# Design review: a nanobody against Actinomadura hallensis immunity protein 35

Target, immunity protein 35 of a polymorphic toxin system: MIKKDDAHVRAAQEMGADPFTIGIEEFDVGYLFWKMPPPHEDPSRPPETVGGSYLVVDKETGETSTWPLLDPALIMDQYRRVKRGEEVNWEYENRG

Starting nanobody (VHH): EVQLVESGGGLVQPGGSLRLSCAASGVISDYYIMGWFRQAPGKGREFVATHKYSSSGSRTNYADSVKGRFTISRDNAGNSVYLQMNSLRAEDTAVYYCLFLYRVPGSRLSYRSYWGQGTQVTVSS

The two are predicted to dock like this:
Amino acid sequence: MIKKDDAHVRAAQEMGADPFTIGIEEFDVGYLFWKMPPPHEDPSRPPETVGGSYLVVDKETGETSTWPLLDPALIMDQYRRVKRGEEVNWEYENRG
Amino acid sequence: EVQLVESGGGLVQPGGSLRLSCAASGVISDYYIMGWFRQAPGKGREFVATHKYSSSGSRTNYADSVKGRFTISRDNAGNSVYLQMNSLRAEDTAVYYCLFLYRVPGSRLSYRSYWGQGTQVTVSS
Repeated sequence: MIKKDDAHVRAAQEMGADPFTIGIEEFDVGYLFWKMPPPHEDPSRPPETVGGSYLVVDKETGETSTWPLLDPALIMDQYRRVKRGEEVNWEYENRG
Repeated sequence: EVQLVESGGGLVQPGGSLRLSCAASGVISDYYIMGWFRQAPGKGREFVATHKYSSSGSRTNYADSVKGRFTISRDNAGNSVYLQMNSLRAEDTAVYYCLFLYRVPGSRLSYRSYWGQGTQVTVSS
């Protein structure tokens, strides 16, 4: 399993960012990283505007992926789906 | 390096039509999704439509708010996706963004995603 600190260093390198300027959320199968938003926004939450991407680091394999910067719970769920061999499904983004 | 080129936005009256295009270059993959999201000023992003391509076939999906009015399609080469928008309404006014997500060739778990720059659609009398 890839450790959180190692994943953080790898993510910062791949994103071209200072490790202290990226957000992180750990979930059951991976680590989700994002560039922290501009001033005046909550740095513990990813931006809600269209554009940008998350970096996911897989805990088991260390493989990296970039995913659209949408609702983080949605992205983590989509990553679980593809790891199980299921298909990505975006139609639930609008449920709110 | 993937490049996305969007076009087709503009100003149109309610009930009118527009056709958006998004062309992707720089990658060949056996699994990808191209689609459209939109964002109105002061609002969150909204899913509009996707076209998924894989070796087992293709599938389209639509947000309920656009079903029956919008149609997503792909050209025969598979590098471009189109959104035909009919019966446009004021609430369809937004910047429309193309999304391209693909599985890295030879990988099971590595995906890459890219957004276009956006194209403005304005529906106004």

The site runs along a target strand from Glu63 to Pro68. Beside it lie the loop residues Val50, Gly51, Gly52 and Leu70, a helix bearing Tyr79, Val82 and Lys83, and a stretch from Glu87 to Asn94 that includes Trp90. The binder's CDR3 follows the strand, while its framework residues Phe37, Phe47 and Trp115 cover target Leu70 and Trp90 between them.

The structures and binding effects described here, however plausible, are computed rather than measured. Numbering is sequential along each chain, with no antibody scheme. Each candidate is built on and compared with the reference, the best design so far, which is initially the starting nanobody.

## 1. S107D+Y111K

Binder Ser107 hydrogen-bonds to target Glu63, while Tyr111 pairs backbones with target Thr66 and rests against Trp67 and Val82. Were the binder to take on both edits, the predicted result would be a large loss of binding. No reliable pose emerges. Lysine may suit that nonpolar patch poorly, and aspartate may repel target Glu63.

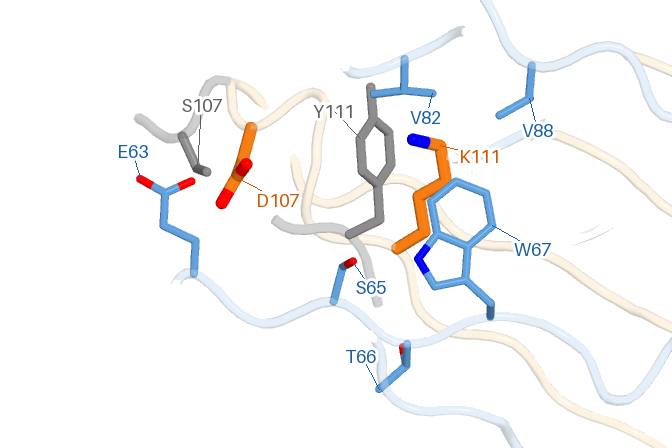
Y111K and S107D, with old side chains gray and new ones orange, near target Glu63, Trp67 and Val82 in blue. In every panel, a dashed line is a polar contact in that particular model; some don't hold up in repeat predictions, and the text doesn't count them.

## 2. K52Y+Y111N+R112N

Binder Lys52 forms a salt bridge with target Glu87, Tyr111 covers target Trp67 and Val82, and Arg112 bonds to the target's Thr64 backbone. The binder bearing these edits is predicted to engage the target far less tightly than the reference does. Its placement is uncertain, but losing both a charge pair and an aromatic ring is a plausible cause.

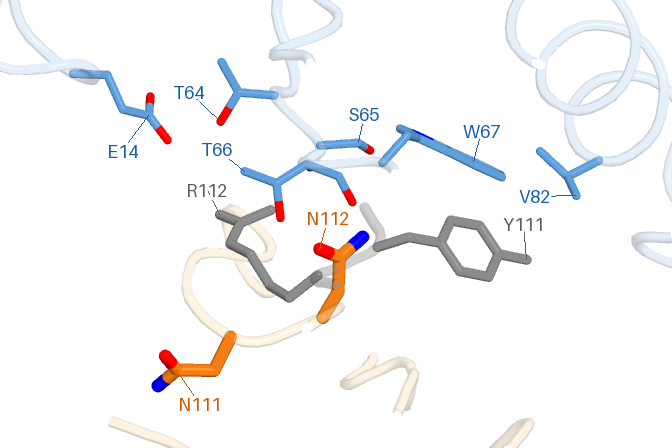
Y111N and R112N, laid onto the reference pose, near target Thr64, Trp67 and Val82.

## 3. S107N+Y111S

The edits replace the binder serine that bonds to target Glu63 and the tyrosine lying on target Trp67 and Val82. Under this pair, computed affinity moves sharply downward. The pose is unresolved. Serine is probably too small to stand in for the ring, though Asn107 may share the blame.

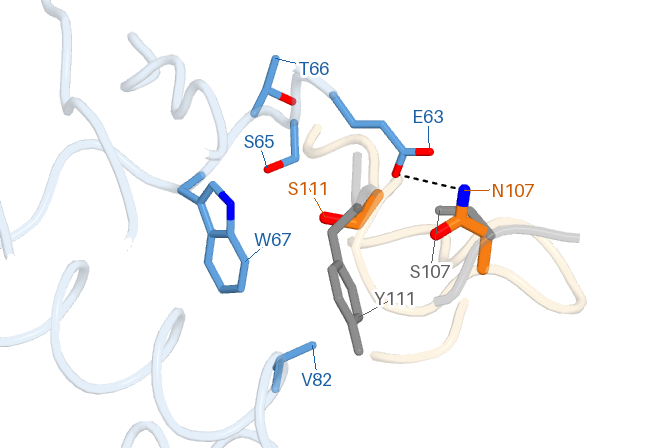
Y111S and S107N beside target Glu63, Trp67 and Val82.

## 4. L109H+S113E

Binder Leu109 leans on target Lys83. Binder Ser113 hydrogen-bonds to target Thr66 and Trp67 and nestles against Pro68. Per the model, the pair greatly lowers affinity for the target. No dependable complex results, and glutamate may simply be too long for a position so close to the target's backbone.

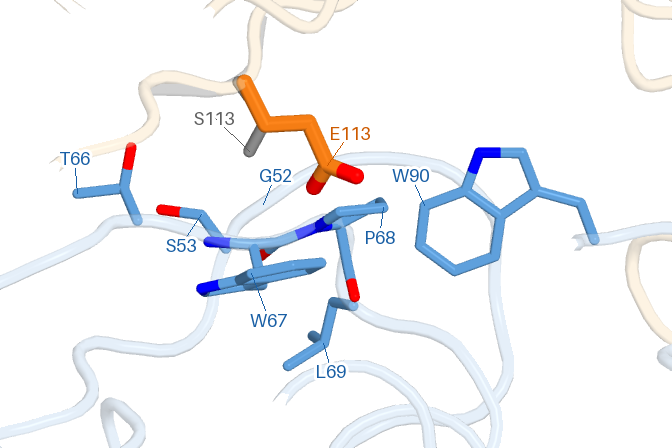
S113E, superimposed on the reference pose, near target Thr66, Trp67 and Pro68.

## 5. L99A+L109R+S110A

Binder Leu99 and Leu109 contact target Pro68 and Lys83 respectively, and Ser110 bonds to target Glu63 and Thr64. This variant is expected to bind much worse. Its contacts cannot be assigned. The alanines presumably give up packing and hydrogen bonding, while arginine would bring a like charge toward target Lys83.

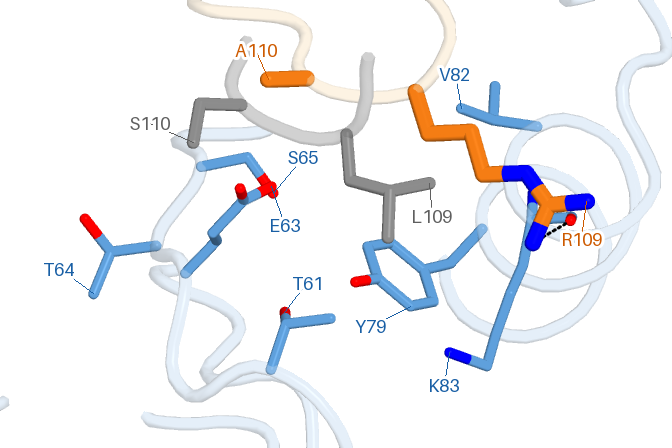
L109R and S110A with target Glu63, Thr64 and Lys83.

## 6. I33D+S107V+L109V

Binder Ile33, in CDR1, sits against target Val88 and Trp90. Binder Ser107 bonds to target Glu63, and Leu109 meets target Lys83. When it comes to these edits, predicted binding gets worse. The model settles on no clear arrangement. Aspartate would be costly to bury against nonpolar residues, and valine cannot supply serine's hydroxyl.

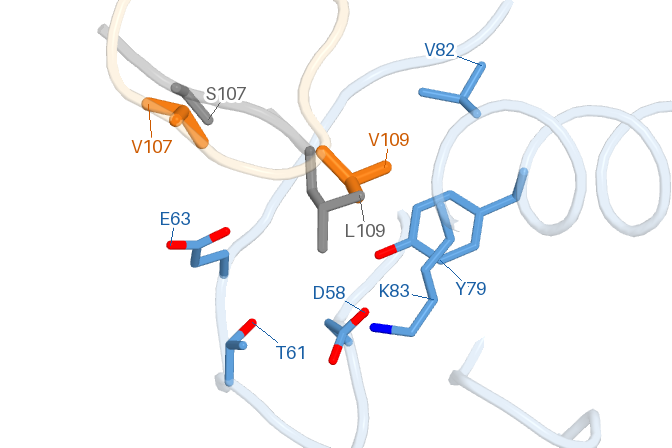
L109V and S107V near target Glu63, Val82 and Lys83.

## 7. L109E+S110D+Y111F

In order, these binder residues contact target Lys83, the Glu63–Thr64 segment, and the patch formed by Trp67 and Val82. Were the binder to adopt all three edits, the modelled result would be a steep loss of binding. There is no trustworthy pose. Phenylalanine keeps the ring, so two new acids near target Glu63 are suspect, although the missing tyrosine hydroxyl could also matter.

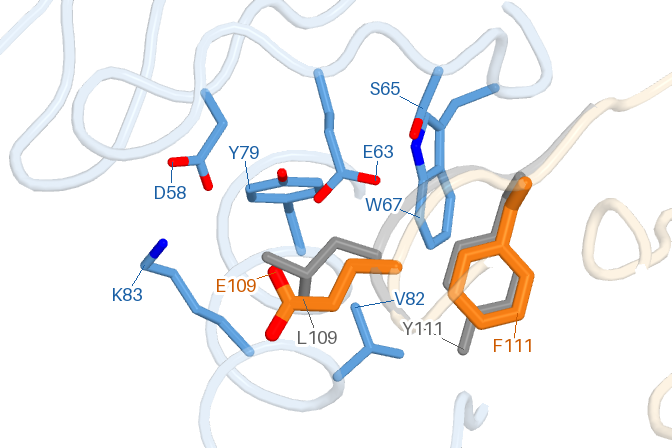
Y111F and L109E, placed on the reference pose, near target Glu63, Trp67 and Lys83.

## 8. L99I+R108K+S113D

Binder Leu99 touches target Pro68, Arg108 bonds to the target's Lys83 backbone, and Ser113 hugs target Thr66 through Pro68. With these edits, the binder is predicted to engage far less tightly than the reference. The geometry stays undetermined. Aspartate beside the target's backbone is the most drastic chemical change, but its effect is not isolated.

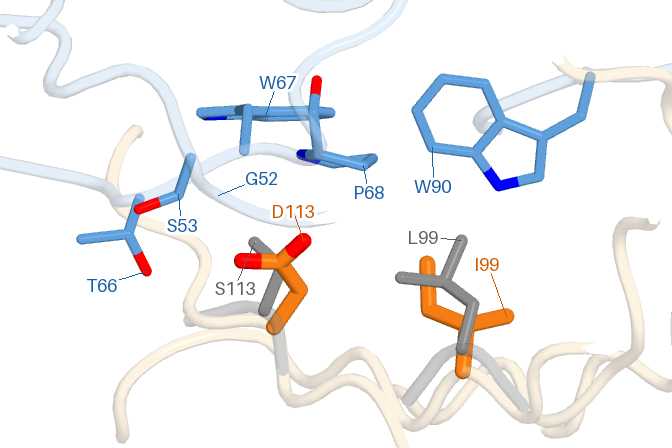
S113D and L99I, overlaid on the reference pose, with target Thr66, Pro68 and Trp90.

## 9. Y31F+S110Q+Y111S

Binder Tyr31 grazes target Glu87 and Val88, Ser110 bonds to target Glu63 and Thr64, and Tyr111 spans target Trp67 and Val82. Under these edits, predicted affinity falls steeply. No convincing pose is found. Candidate 3 also carries Y111S, which points toward the lost ring without proving it responsible.

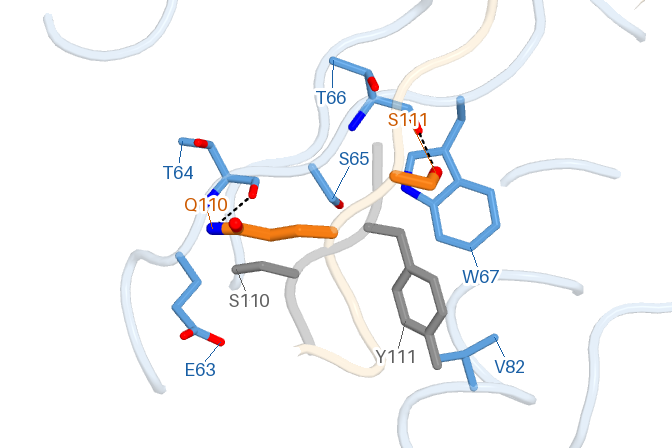
Y111S and S110Q alongside target Glu63, Trp67 and Val82.

## 10. L101G+S113R

Binder Leu101 and Ser113 both contact target Trp67, and the serine also bonds to the strand's backbone. Per the model, the pair lowers affinity by a wide margin. With no firm pose to inspect, a reasonable inference is that glycine removes nonpolar cover while arginine crowds the strand.

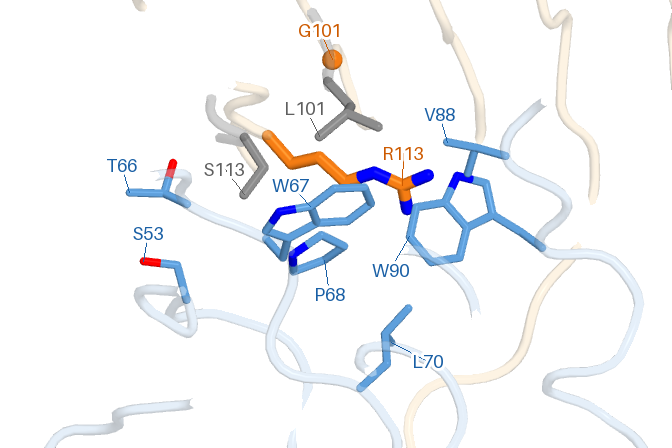
S113R and L101G, laid onto the reference pose, around target Thr66, Trp67 and Pro68.

## 11. S55R+L101M+S110I

Binder Ser55 has no lasting target contact, Leu101 touches target Trp67, and Ser110 bonds to target Glu63 and Thr64. This variant is predicted to bind better and becomes the reference, with all three edits carried forward.

Met101 reaches target Pro68 and Trp90 as well as Trp67. Ile110 trades the serine's hydrogen bonds for packing against target Glu63, and Arg55 still has no steady partner. Elsewhere, binder Lys52 gains a bond to the target's Val88 backbone, Tyr111 reaches that same valine, and binder Asn61 meets target Glu91. A few contacts lapse, including binder Ser107's bond to target Glu63. Flexible methionine plausibly fills the nonpolar surface better, but the credit cannot be divided among the edits.

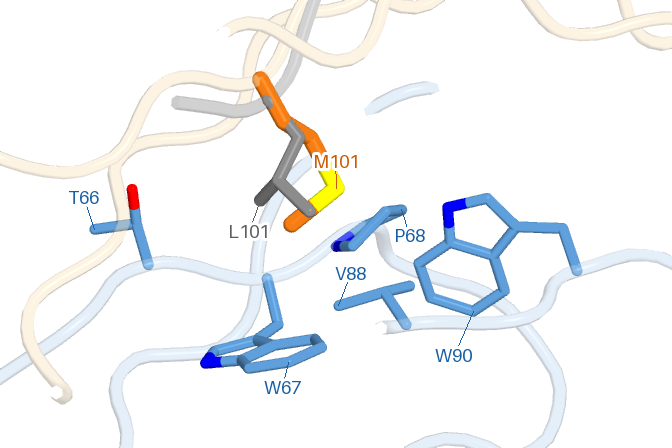
L101M with target Trp67, Pro68 and Trp90.

## 12. Y31M+K52R+R112Y

Binder Tyr31 brushes target Glu87, Lys52 holds that glutamate and the target's Val88 backbone, and Arg112 bonds to target Thr64. When it comes to this trio, computed binding gets much worse. The binder cannot be placed reliably. Arg52 keeps the charge but changes its reach, and Tyr112 may forfeit the strand bond, so the cause remains open.

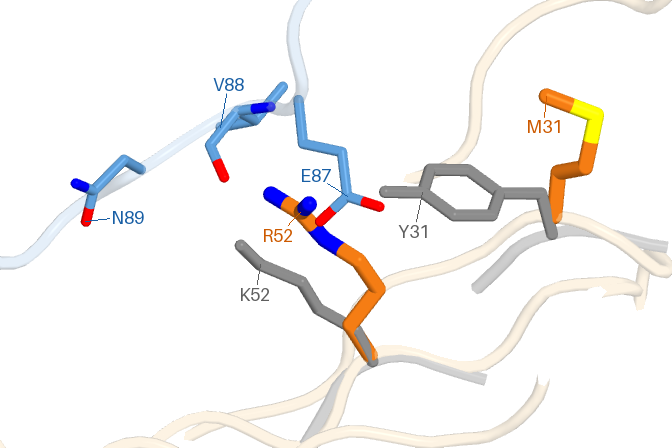
K52R and Y31M, superimposed on the reference pose, near target Glu87, Val88 and Asn89.

## 13. T50Y+S113M

Binder Thr50 lies against target Trp90, while Ser113 fits against target Trp67 and Pro68 and bonds through its backbone to Ser53 and Thr66. Were the binder to take on these edits, a large loss of binding would be expected. No clear pose survives. Both edits enlarge small residues already touching the target, which suggests crowding.

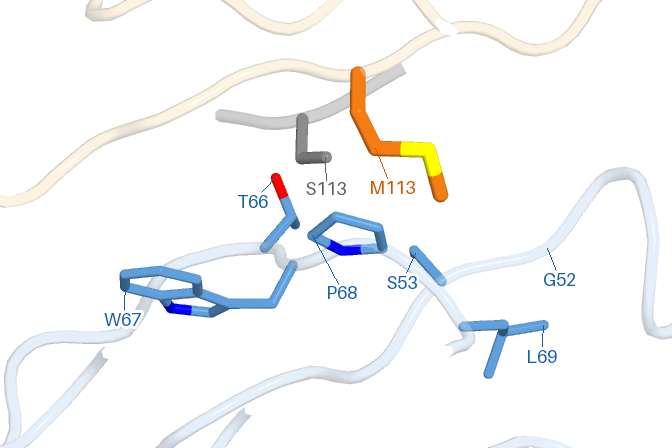
S113M beside target Ser53, Thr66, Trp67 and Pro68.

## 14. I28T+R59K

Binder Ile28, in CDR1, makes no steady target contact, and Arg59, in CDR2, only skims target Glu87. The binder bearing this pair is predicted to engage more tightly than the reference does, and both edits pass into the new reference.

Thr28 and Lys59 remain just as peripheral, although the backbone of binder Phe47 gains a hydrogen bond to target Glu93. The edited residues' own contacts do not explain the improvement.

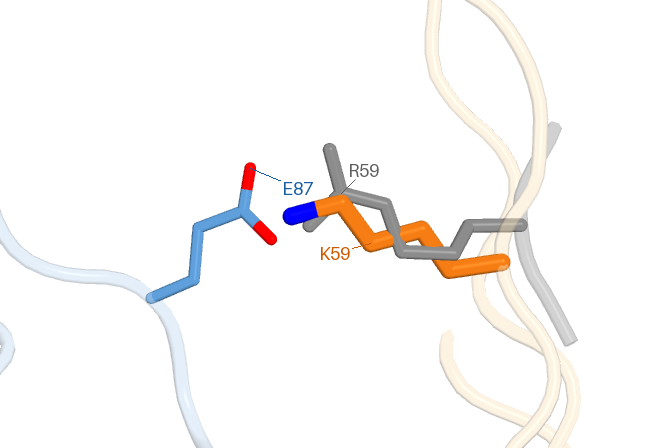
R59K near target Glu87.

## 15. K59I+L99I+L109W

Binder Lys59 grazes target Glu87, and Leu99 contacts target Pro68 and Trp90. Binder Leu109 rests on target Val82 and Lys83, with a backbone bond to Ser65. Under these edits, modelled affinity drops sharply, and the pose is ill defined. Tryptophan may be too bulky, or isoleucine's branching may fit poorly at 99, a possibility shared with candidate 8.

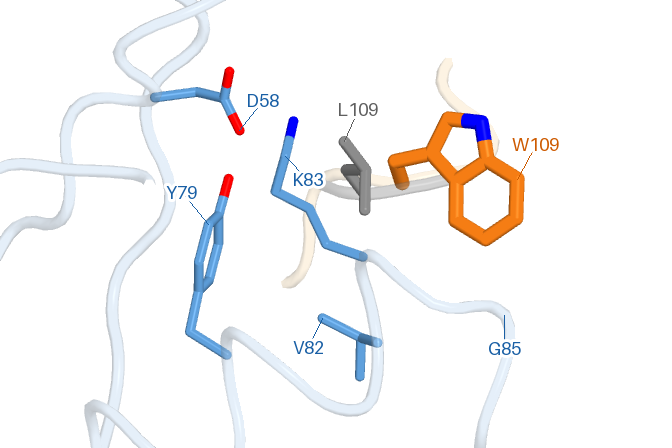
L109W, placed on the reference pose, near target Tyr79, Val82 and Lys83.

## 16. L109F+I110A+R112L

Binder Leu109 contacts target Val82 and Lys83, Ile110 lies on target Glu63, and Arg112 bonds to the target's Thr64 backbone. Per the model, these edits leave affinity about the same, so the reference stays.

Phe109 adds contacts with target Asp58, Glu63 and Tyr79. Ala110 hardly reaches the strand, and Leu112 exchanges the hydrogen bond for packing against target Thr66. Binder Ser107 and Ser113 regain hydrogen bonds to the strand. Gains and losses may roughly cancel.

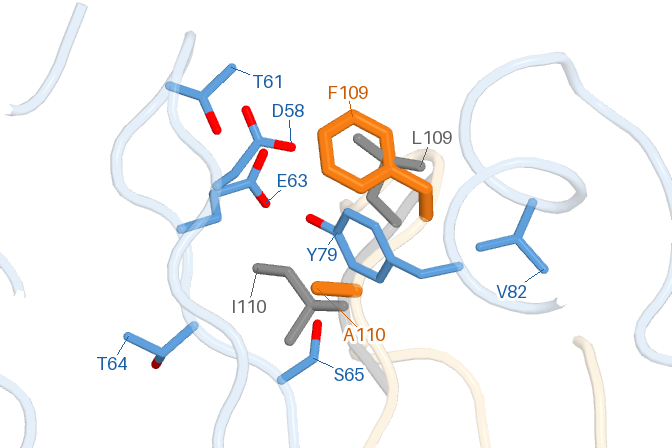
L109F and I110A among target Asp58, Glu63, Tyr79 and Val82.

## 17. T50Y+Y111I+S113G

Binder Thr50 touches target Trp90. Binder Tyr111 and Ser113 bond to the target strand and together cover target Trp67, Pro68, Val82 and Val88. This variant is predicted to bind far worse, with no credible pose. Added bulk at 50, a lost ring at 111 and a looser backbone at 113 could each contribute.

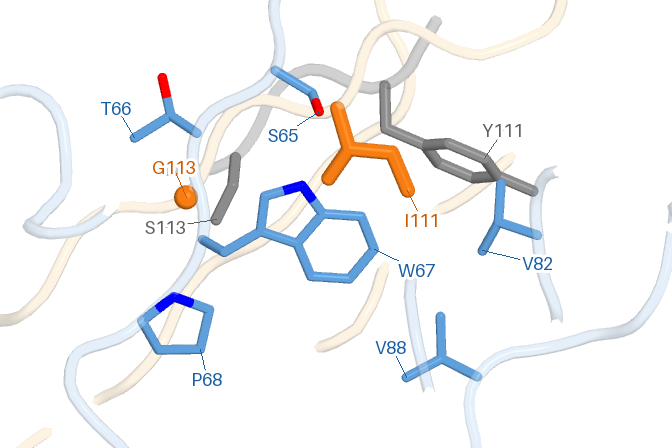
Y111I and S113G with target Thr66, Trp67, Pro68 and Val82.

## 18. K52N+K59R+R112N

Binder Lys52 and Arg112 bond to the backbones of target Val88 and Thr64 respectively, while Lys59 brushes target Glu87. When it comes to this set, predicted binding gets much worse.

Asn52 keeps its bond, but Arg59 only grazes target Asn89, and Asn112 only grazes target Thr66. Binder Phe47, Thr50 and Leu109 lose their respective contacts with target Glu93, Trp90 and Ser65, although binder Arg45 gains a bond to target Thr49. Removing two positive charges near an acidic surface may loosen the wider interface.

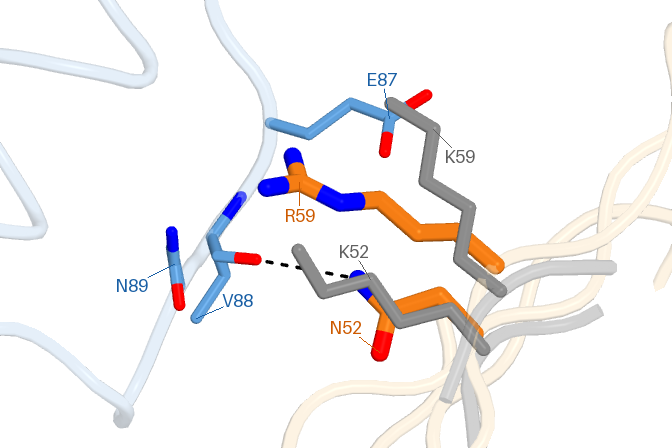
K52N and K59R beside target Glu87, Val88 and Asn89.

## 19. L109Y+Y111R

Binder Leu109 lies on target Val82 and Lys83, and Tyr111 covers target Trp67, Val82 and Val88. Both bond through their backbones to target Ser65. Were the binder to take on this pair, the predicted result would be a loss of binding.

Tyr109 adds contact with target Tyr79, and Arg111 retains target Thr66, Trp67 and Val82. However, both Ser65 bonds disappear, target Val88 loses its contacts with binder positions 111 and 52, and binder Phe47 releases target Glu93. New packing elsewhere, including binder Glu46 on target Asn94, apparently falls short of compensating. Arginine's long side chain seems to replace the ring only in part.

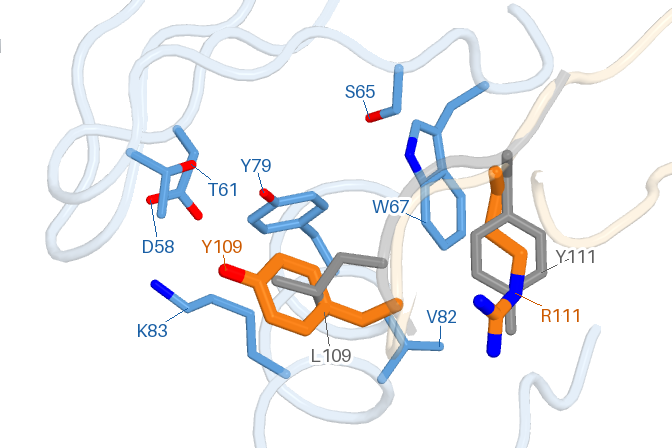
L109Y and Y111R near target Ser65, Trp67, Tyr79 and Val82.

## The best design and what the target wants

The best design is candidate 14, which carries I28T+S55R+R59K+L101M+S110I. It is predicted to bind far better than the starting nanobody, and its interface is modelled with moderate confidence.

Final sequence: EVQLVESGGGLVQPGGSLRLSCAASGVTSDYYIMGWFRQAPGKGREFVATHKYSRSGSKTNYADSVKGRFTISRDNAGNSVYLQMNSLRAEDTAVYYCLFMYRVPGSRLIYRSYWGQGTQVTVSS

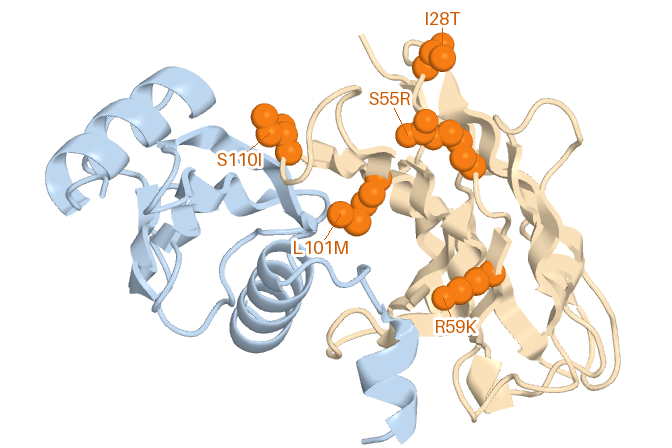
The whole final complex, with the target pale blue, the binder pale orange and side chains that differ from the start as orange spheres.

The predictions favor a CDR3 whose backbone bonds to target Ser65 and Thr66 while its side chains cover Trp67, Pro68, Val82 and Trp90. On the binder, that means tyrosine at 111, a small serine at 113, leucine at 99 and a flexible nonpolar residue such as methionine at 101. Every candidate that alters 99, 111 or 113 is predicted to bind less well, although each carries other edits too.

Around this core, the favored design keeps binder Phe37, Phe47 and Trp115 as aromatic cover, nonpolar Ile33 against target Val88, and compact Thr50 against target Trp90. Binder Lys52 and Arg112 supply hydrogen bonds to the target's backbone. Positions 109, 110 and 112 show some latitude, accepting phenylalanine, alanine and leucine together, while Thr28, Arg55 and Lys59 have no clear direct role.

The predictions argue against bulk or charge at binder position 113, loss of the ring at 111, tyrosine at 50, and new acids facing target Glu63 or the nonpolar surface of Val88 and Trp90.